# Design review: a minibinder against a PadR-family regulator

The target was a transcription regulator PadR N-terminal domain-containing protein, and the binder was a 74-residue helical minibinder.

Target sequence: MDTTQMLKGLLEGCILKIIQKKTVYGYEMITLLSTYGLNMVSEGSIYPILLKLQKQQLILGEMRPSSEGPKRKYYTLTPSGEAYLQQFEKQWTVISTGVNNIIEKENEG

Starting binder sequence: MKTKSELAEDLVMRLELAGEPGDRTASKVRRVEERGDPDADEKIVRLVRRFMKANPEHAAFMQKGLEEYLAAEQ

In silico complex, binder last:
């Protein structure tokens, strides 16, 4: 199992969280993921997720002027996107705590 | 099935993921779509192929989108 397979279920939540923190355009998302240490995430991984999130109406794309350069499509969360993200954060806390306990704790039996 | 217009928006989305050089091409593709000229398809294909030649690190990713776009030209 490679890192990409482990990220498969998490990238949607990560992308939603980035969009919640800051209205972003597509390339900015890749850059921000790398800044948080997820530099193995490629265009090929992000593109189908953005398509899915838009189809599920969890994010909206909107053309905005840029101070320099061309207009860009920026992404924001919808109310459904905010709710989905809240559930992701709760579930991730439970899962990550459990996994870390298993990895870090020695067998007690 | 996706329409030609939906596939053009998919190409724009892929270009935007390539950063600043992709943003410039994406803007041109959008303008071609807005004008609606009879040769819009040819112009879009030419724009994407020129981008791929100038930006080979993104070519494989763009080729997938271009193949879908061309398949819808029946």
């Amino acid at each position: 199992m490679d890192t990409t397979q482990m990220l498969k279920g998490l990238l949607e939540g990560c992308i939603l969280k980035i969009i919640q923190k800051k209205t972003v355009y597509g390339y900015e998302m890749i850059t921000l993921l790398s800044t948080y240490g997820l530099n193995m995430v490629s265009e090929g991984s992000i593109y189908p997720i953005l398509l899915k999130l838009q189809k599920q109406q969890l994010i909206l794309g909107e053309m905005r002027p840029s101070s320099e350069g061309p207009k860009r499509k920026y992404y924001t969360l919808t109310p459904s996107g905010e709710a989905y993200l809240q559930q992701f954060e709760k579930q991730w806390t439970v899962i990550s705590t459990g996994v870390n306990n298993i990895i870090e704790k020695e067998n007690e039996g | 099935m996706k329409t030609k217009s939906e596939l053009a928006e998919d190409l724009v989305m892929r270009l935007e993921l390539a950063g600043e050089p992709g943003d410039r091409t994406a803007s041109k593709v959008r303008r071609v779509e807005e004008r609606g000229d009879p040769d819009a398809d040819e112009k879009i294909v030419r724009l994407v192929r020129r981008f791929m030649k100038a930006n080979p690190e993104h070519a494989a990713f763009m080729q997938k989108g271009l193949e879908e776009y061309l398949a819808a030209e029946q």

The site on the target had a helical part, which included Tyr27, Ile30, Glu43, Tyr47 and Leu51. Beside it lay strands bearing Met63, Arg72 and Lys73, and a loop containing Pro70.

All structures and binding effects described here were computed, not measured. Each round applied one or two mutations to the best design so far, beginning with a binder that the model could not place reliably on the target.

## Round 1: E16D

Glu16, in the binder's first helix, was shortened to aspartate. With the starting pose uncertain, it had no known partners. Given E16D, the model expected essentially unaltered binding. The pose remained unresolved, so contacts offered no explanation, and the starting design was kept.

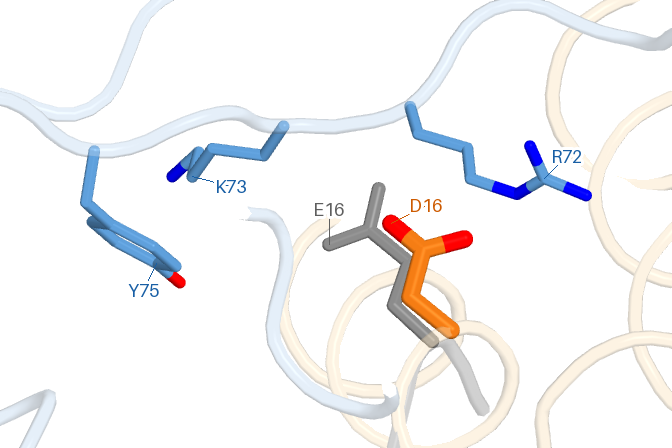
E16D near target Arg72, Lys73 and Tyr75, with the old side chain in gray, the new one in orange and target residues in blue. Throughout, dashed lines are the polar contacts of just the one model drawn; the text follows the consensus of the predictions, so the two can differ.

## Round 2: R14Y

Binder Arg14, also in the first helix and without assignable contacts, became tyrosine. Predicted binding after R14Y was worse than that of the starting design. Trading a flexible cation for an aromatic ring produced no dependable pose from which to read a cause, and the mutation was dropped.

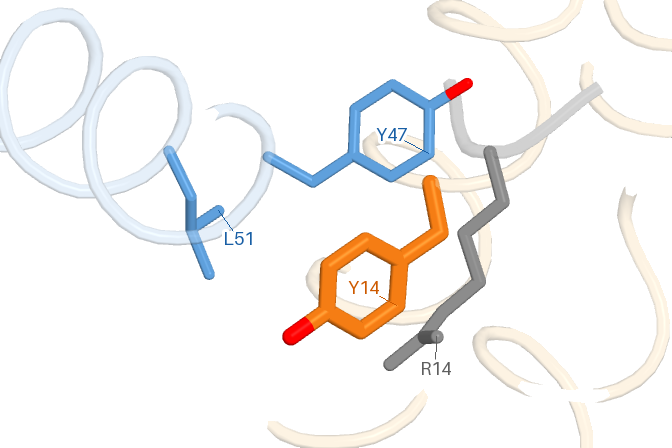
R14Y with target Tyr47 and Leu51.

## Round 3: L17Y + F61Y

Tyrosine replaced both Leu17 in the binder's first helix and Phe61 in its fourth, neither of which had established partners. I'd call L17Y + F61Y a predicted loser for binding the target. The binder still had no settled placement, and the cost could not be assigned to either tyrosine. Both were discarded.

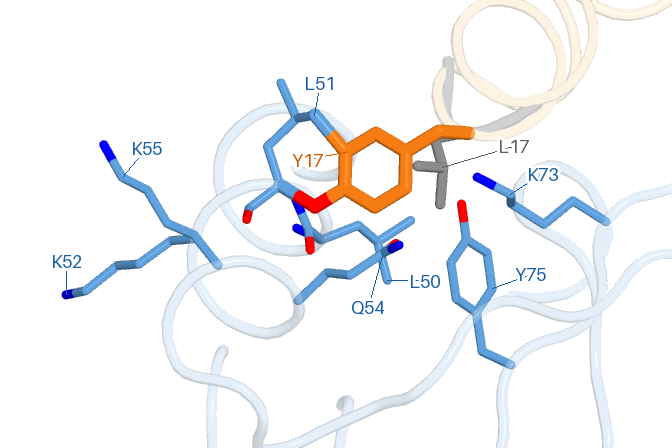
L17Y, with the old binder laid onto the new pose, near target Leu50, Leu51, Gln54, Lys73 and Tyr75.

## Round 4: K2E

Lys2, in the loop at the binder's N-terminus, had no reliable contacts before its charge was reversed. In the prediction, K2E left binding about as it was. The new glutamate grazed target Lys55, apparently too lightly for the opposite charges to matter, and it was not retained.

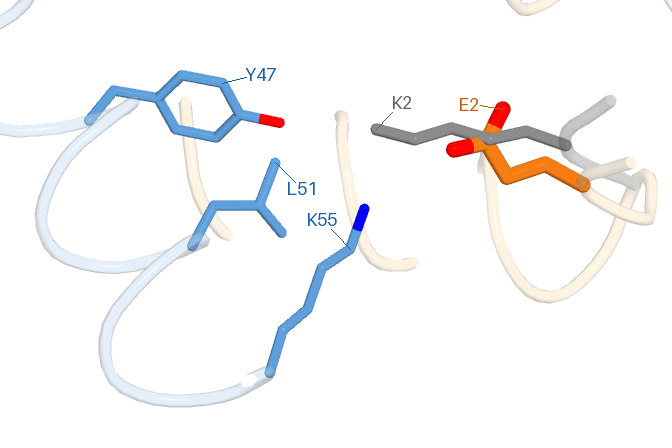
K2E with target Tyr47, Leu51 and Lys55.

## Round 5: F61K

Binder Phe61, its partners still undefined, was changed to lysine. Given F61K, the model expected diminished binding. No trustworthy pose emerged, so the loss of a large hydrophobic side chain was only a possible cause. Phenylalanine stayed.

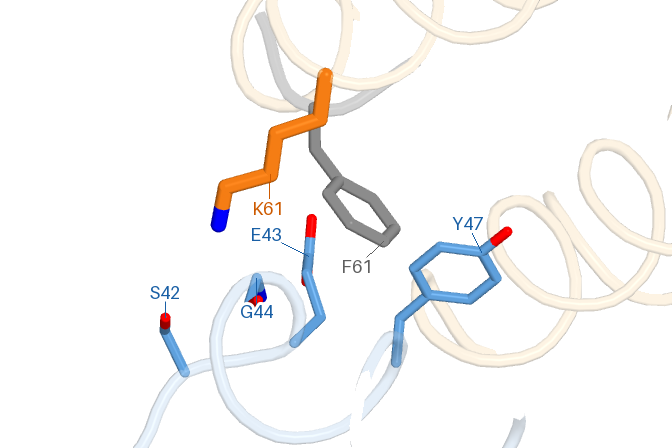
F61K with target Ser42, Glu43, Gly44 and Tyr47.

## Round 6: G19P

Gly19, in the loop after the binder's first helix, had no assignable contacts and became proline. Computed binding after G19P was better than that of the starting design. The binder now took a defined pose, with Pro19 against target Tyr27. Proline restricts a backbone that glycine leaves flexible, and its ring sits well on aromatic faces, so both effects may have helped. This became the best design so far.

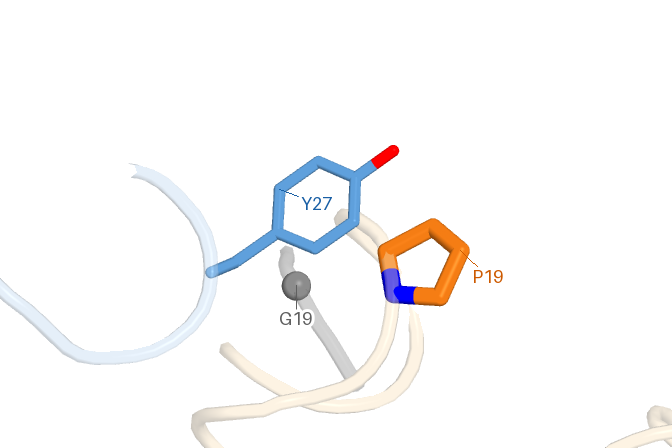
G19P with target Tyr27.

## Round 7: D10V

Asp10, in the binder's first helix, only brushed target Tyr47 and Leu51 before it was changed to valine. I'd call D10V a heavy loser for predicted binding. The model could no longer place the binder with confidence. Such faint contacts did not explain so large a loss, though a β-branched residue may have disturbed the helix. Asp10 was kept.

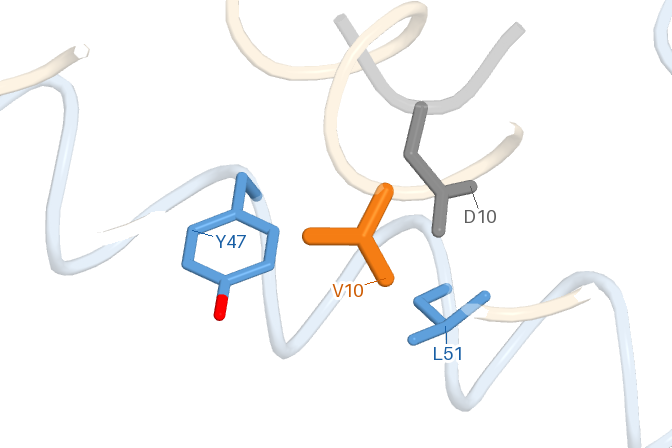
D10V with target Tyr47 and Leu51.

## Round 8: A18L

Binder Ala18, a loop residue in marginal contact with target Tyr27, was enlarged to leucine. A18L strengthened modelled binding. Leu18 rested against target Glu43, and binder Glu16 gained contact with target Arg72. The longer side chain probably reached the nonpolar stem of the target glutamate, which alanine could not. The mutation was carried forward with G19P.

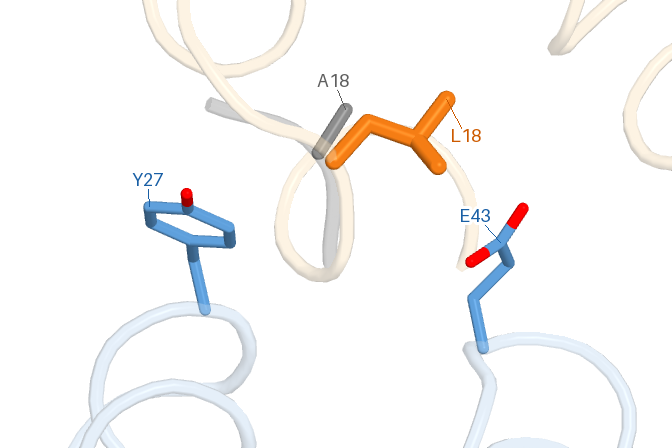
A18L with target Tyr27 and Glu43.

## Round 9: L17M + L18Q

Binder Leu17, nestled among target Gly26, Ile30, Glu43, Ile46 and Tyr47, became methionine, while Leu18, lying on target Glu43, became glutamine. Given L17M + L18Q, the model expected weaker binding.

Met17 kept the same neighbors and added target Leu50, but Gln18 only skimmed target Tyr27 and Glu43. Elsewhere, binder Asp10 gained hydrogen bonding to target Tyr47, while binder Arg30 lost its bond to the backbone of target Lys71. Poorer packing at position 18 or methionine's flexibility could have been responsible. Neither mutation was kept.

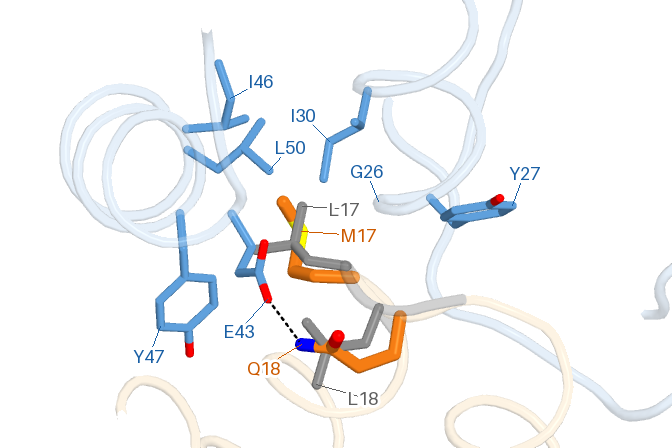
L17M + L18Q with target Gly26, Tyr27, Ile30, Glu43, Ile46, Tyr47 and Leu50.

## Round 10: E20P

Glu20, a binder loop residue with no lasting target contact, became proline. Predicted binding after E20P was far better than that of the best design so far.

Pro20 joined Pro19 on target Tyr27. Binder Glu16, Leu17 and Asp23 gained contacts with target Tyr25, Leu50 and Pro70, respectively, although binder Arg30 lost its hydrogen bond to the backbone of target Lys71. With Pro21 already present, the run of prolines plausibly held the loop in a shape that seated its neighbors too. E20P was adopted.

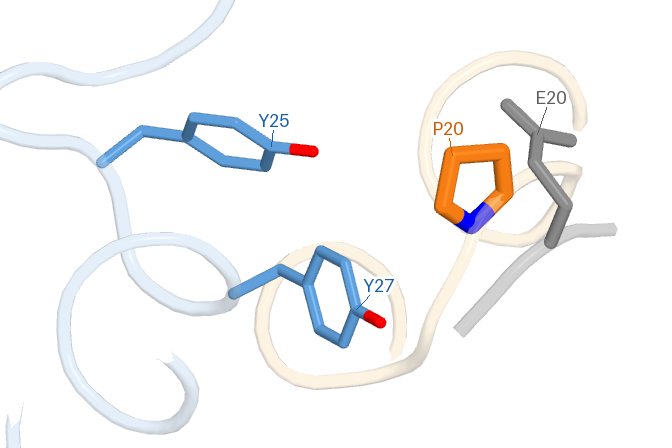
E20P with target Tyr25 and Tyr27.

## Round 11: V12A + S27D

Val12, in the binder's first helix and without a regular target partner, became alanine. Ser27, in its second helix and against target Pro70, became aspartate. I'd call V12A + S27D a predicted winner for binding.

Ala12 stayed clear of the target, Asp27 remained on Pro70, and binder Met13 lost contact with target Tyr47, none of which explained the gain. Alanine's preference for helices or an added negative charge near target Lys71 might have contributed, but neither was tested alone. Both mutations were carried forward.

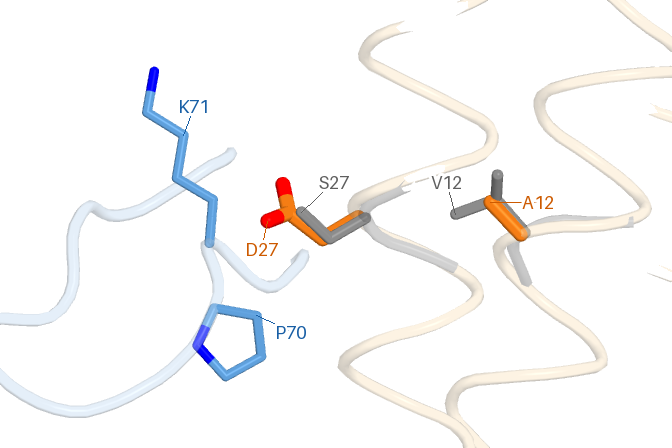
V12A + S27D with target Pro70 and Lys71.

## Round 12: R30A

Arg30, in the binder's second helix, lay against target Met63 and near the similarly charged target Lys73. Cutting it back to alanine weakened computed binding. Ala30 made no persistent contact, binder Glu9 lost its salt bridge to Lys73, and binder Pro20 gave way to Pro21 on target Tyr27. The long side chain's packing seemed to be worth more than relief from charge repulsion, and Arg30 stayed.

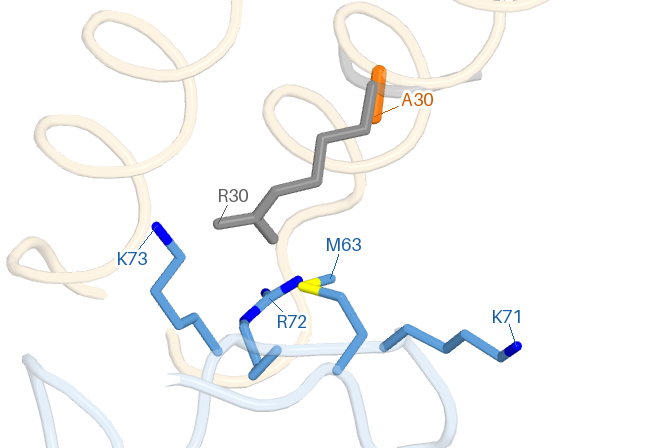
R30A with target Met63, Lys71, Arg72 and Lys73.

## Round 13: P19E + H58M

Binder Pro19, on target Tyr27, became glutamate, and His58, in the binder's fourth helix and just reaching target Glu43, became methionine. Given P19E + H58M, the model expected diminished binding.

Glu19 formed a salt bridge with target Arg72, but binder Asp23 lost its own bridge to that residue and its contact with target Pro70. Met58 found no stable partner. The design seemingly gave up proline's packing merely to exchange one ion pair for another, although H58M may have shared the blame. The pair was dropped.

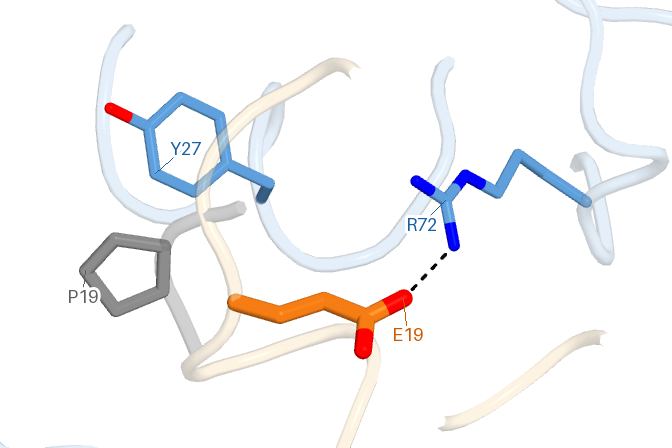
P19E with target Tyr27 and Arg72.

## Round 14: V45A

Val45, in the binder's third helix, had no sustained target contact and was reduced to alanine. Modelled binding after V45A was on par with that of the best design so far. Ala45 also stayed off the interface, which probably accounted for the tolerance. A hydrogen bond appeared between binder His58 and target Glu43 without evident benefit, and the mutation was not adopted.

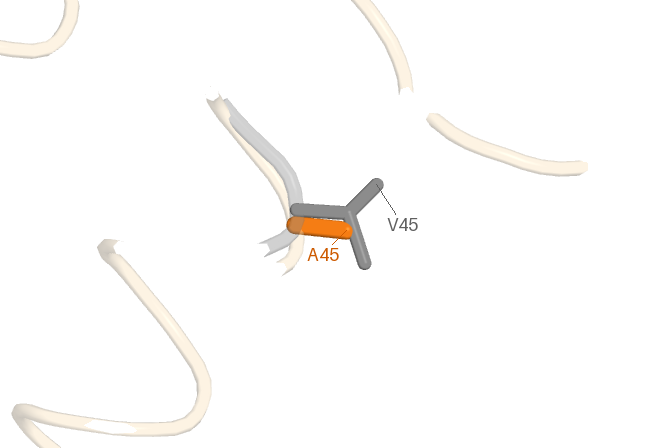
V45A, with no target residue close enough to be drawn.

## Round 15: F61A

Binder Phe61, which in the established pose covered target Glu43, Gly44 and Tyr47, was trimmed to alanine. I'd call F61A a loser for predicted binding. Ala61 reached only Glu43. Binder Asp10 and Met13 picked up contacts with Tyr47, while binder Glu16, Pro20 and Asp23 lost theirs with target Tyr25, Tyr27 and Pro70. The ring likely helped to seat the whole binder, and it was retained.

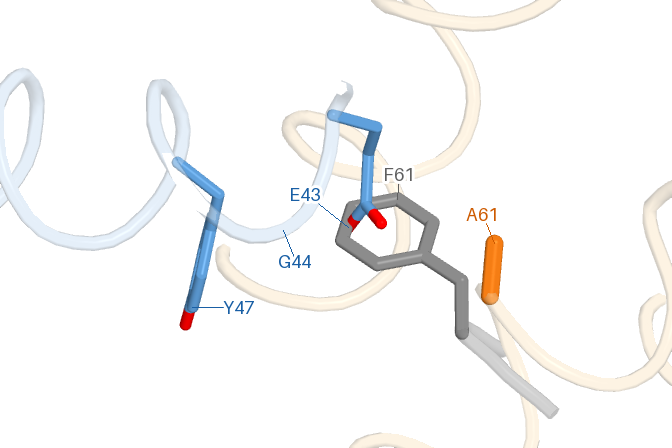
F61A with target Glu43, Gly44 and Tyr47.

## Round 16: L17I

Binder Leu17, surrounded by target Gly26, Ile30, Glu43, Ile46, Tyr47 and Leu50, was swapped for its isomer. In the prediction, L17I weakened binding. Ile17 no longer reached Ile30, Ile46 or Leu50, and binder Glu16, Pro20 and Asp23 lost the same contacts as in the previous round. Branching nearer the backbone probably kept the side chain from filling this hydrophobic pocket. Leucine stayed.

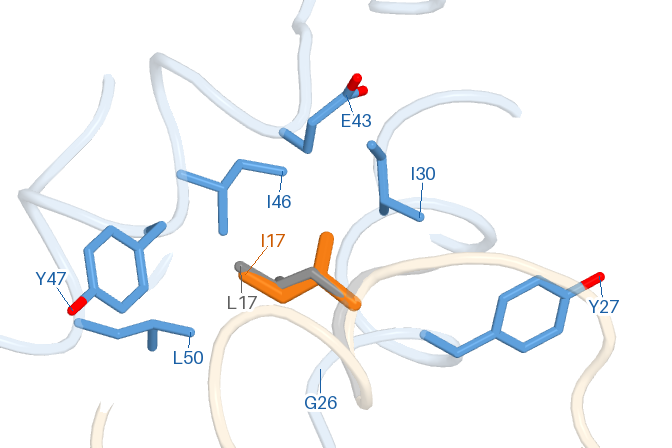
L17I with target Gly26, Tyr27, Ile30, Glu43, Ile46, Tyr47 and Leu50.

## Round 17: D10Q + P19G

Binder Asp10, in light contact with target Tyr47 and Leu51, became glutamine, and Pro19, on target Tyr27, reverted to glycine. Given D10Q + P19G, the model expected poorer binding.

Gln10 hydrogen-bonded to Tyr47 and leaned on Leu51, but Gly19 scarcely met Tyr27. Binder Asp23 and Arg24 left target Pro70, with Asp23 engaging target Tyr25 instead. A loosened loop would fit the earlier G19P result, though glutamine's effect was not isolated. Neither mutation was kept.

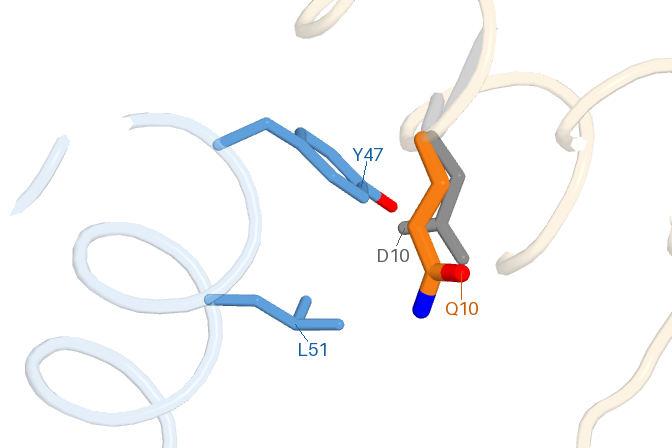
D10Q with target Tyr47 and Leu51.

## The final design: V12A + A18L + G19P + E20P + S27D

The best design overall came from round 11. It was predicted to bind far better than the starting design, and its interface was modelled with confidence.

Final binder sequence: MKTKSELAEDLAMRLELLPPPGDRTADKVRRVEERGDPDADEKIVRLVRRFMKANPEHAAFMQKGLEEYLAAEQ

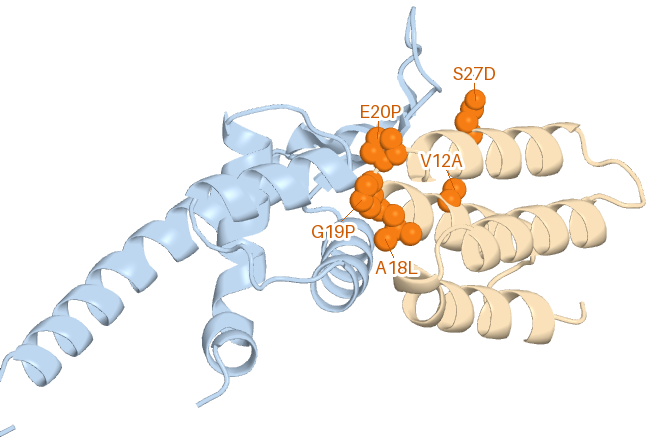
The final complex, with the target in pale blue, the binder in pale orange and the side chains that differ from the start as orange spheres.

## What this target wants from a binder

On the target's helices, the predictions favored well-fitted hydrophobic side chains: leucine at binder position 17 for the pocket lined by target Ile30, Ile46 and Leu50, leucine at 18 against target Glu43, and phenylalanine at 61 over target Gly44 and Tyr47. Binder Met13 and Arg14 extended this patch onto target Leu51 and Tyr47. In the binder's loop, prolines at 19 and 20 against target Tyr27 were each favored in a single mutation.

Toward the target's basic strand and the adjoining loop, the favored design was largely acidic. Binder Glu9 and Asp23 paired with target Lys73 and Arg72, respectively, and binder Asp27 sat on target Pro70. Binder Glu16 hydrogen-bonded to the target backbone at Tyr27 and Lys73. At binder position 30, arginine reaching target Met63 was preferred to alanine despite its charge.

The predictions argued against shrinking binder positions 30 or 61, placing β-branched residues at 10 or 17 and, less certainly, giving up Pro19 or making position 18 polar. New hydrogen bonds and salt bridges brought no predicted gain in designs that also lost this packing.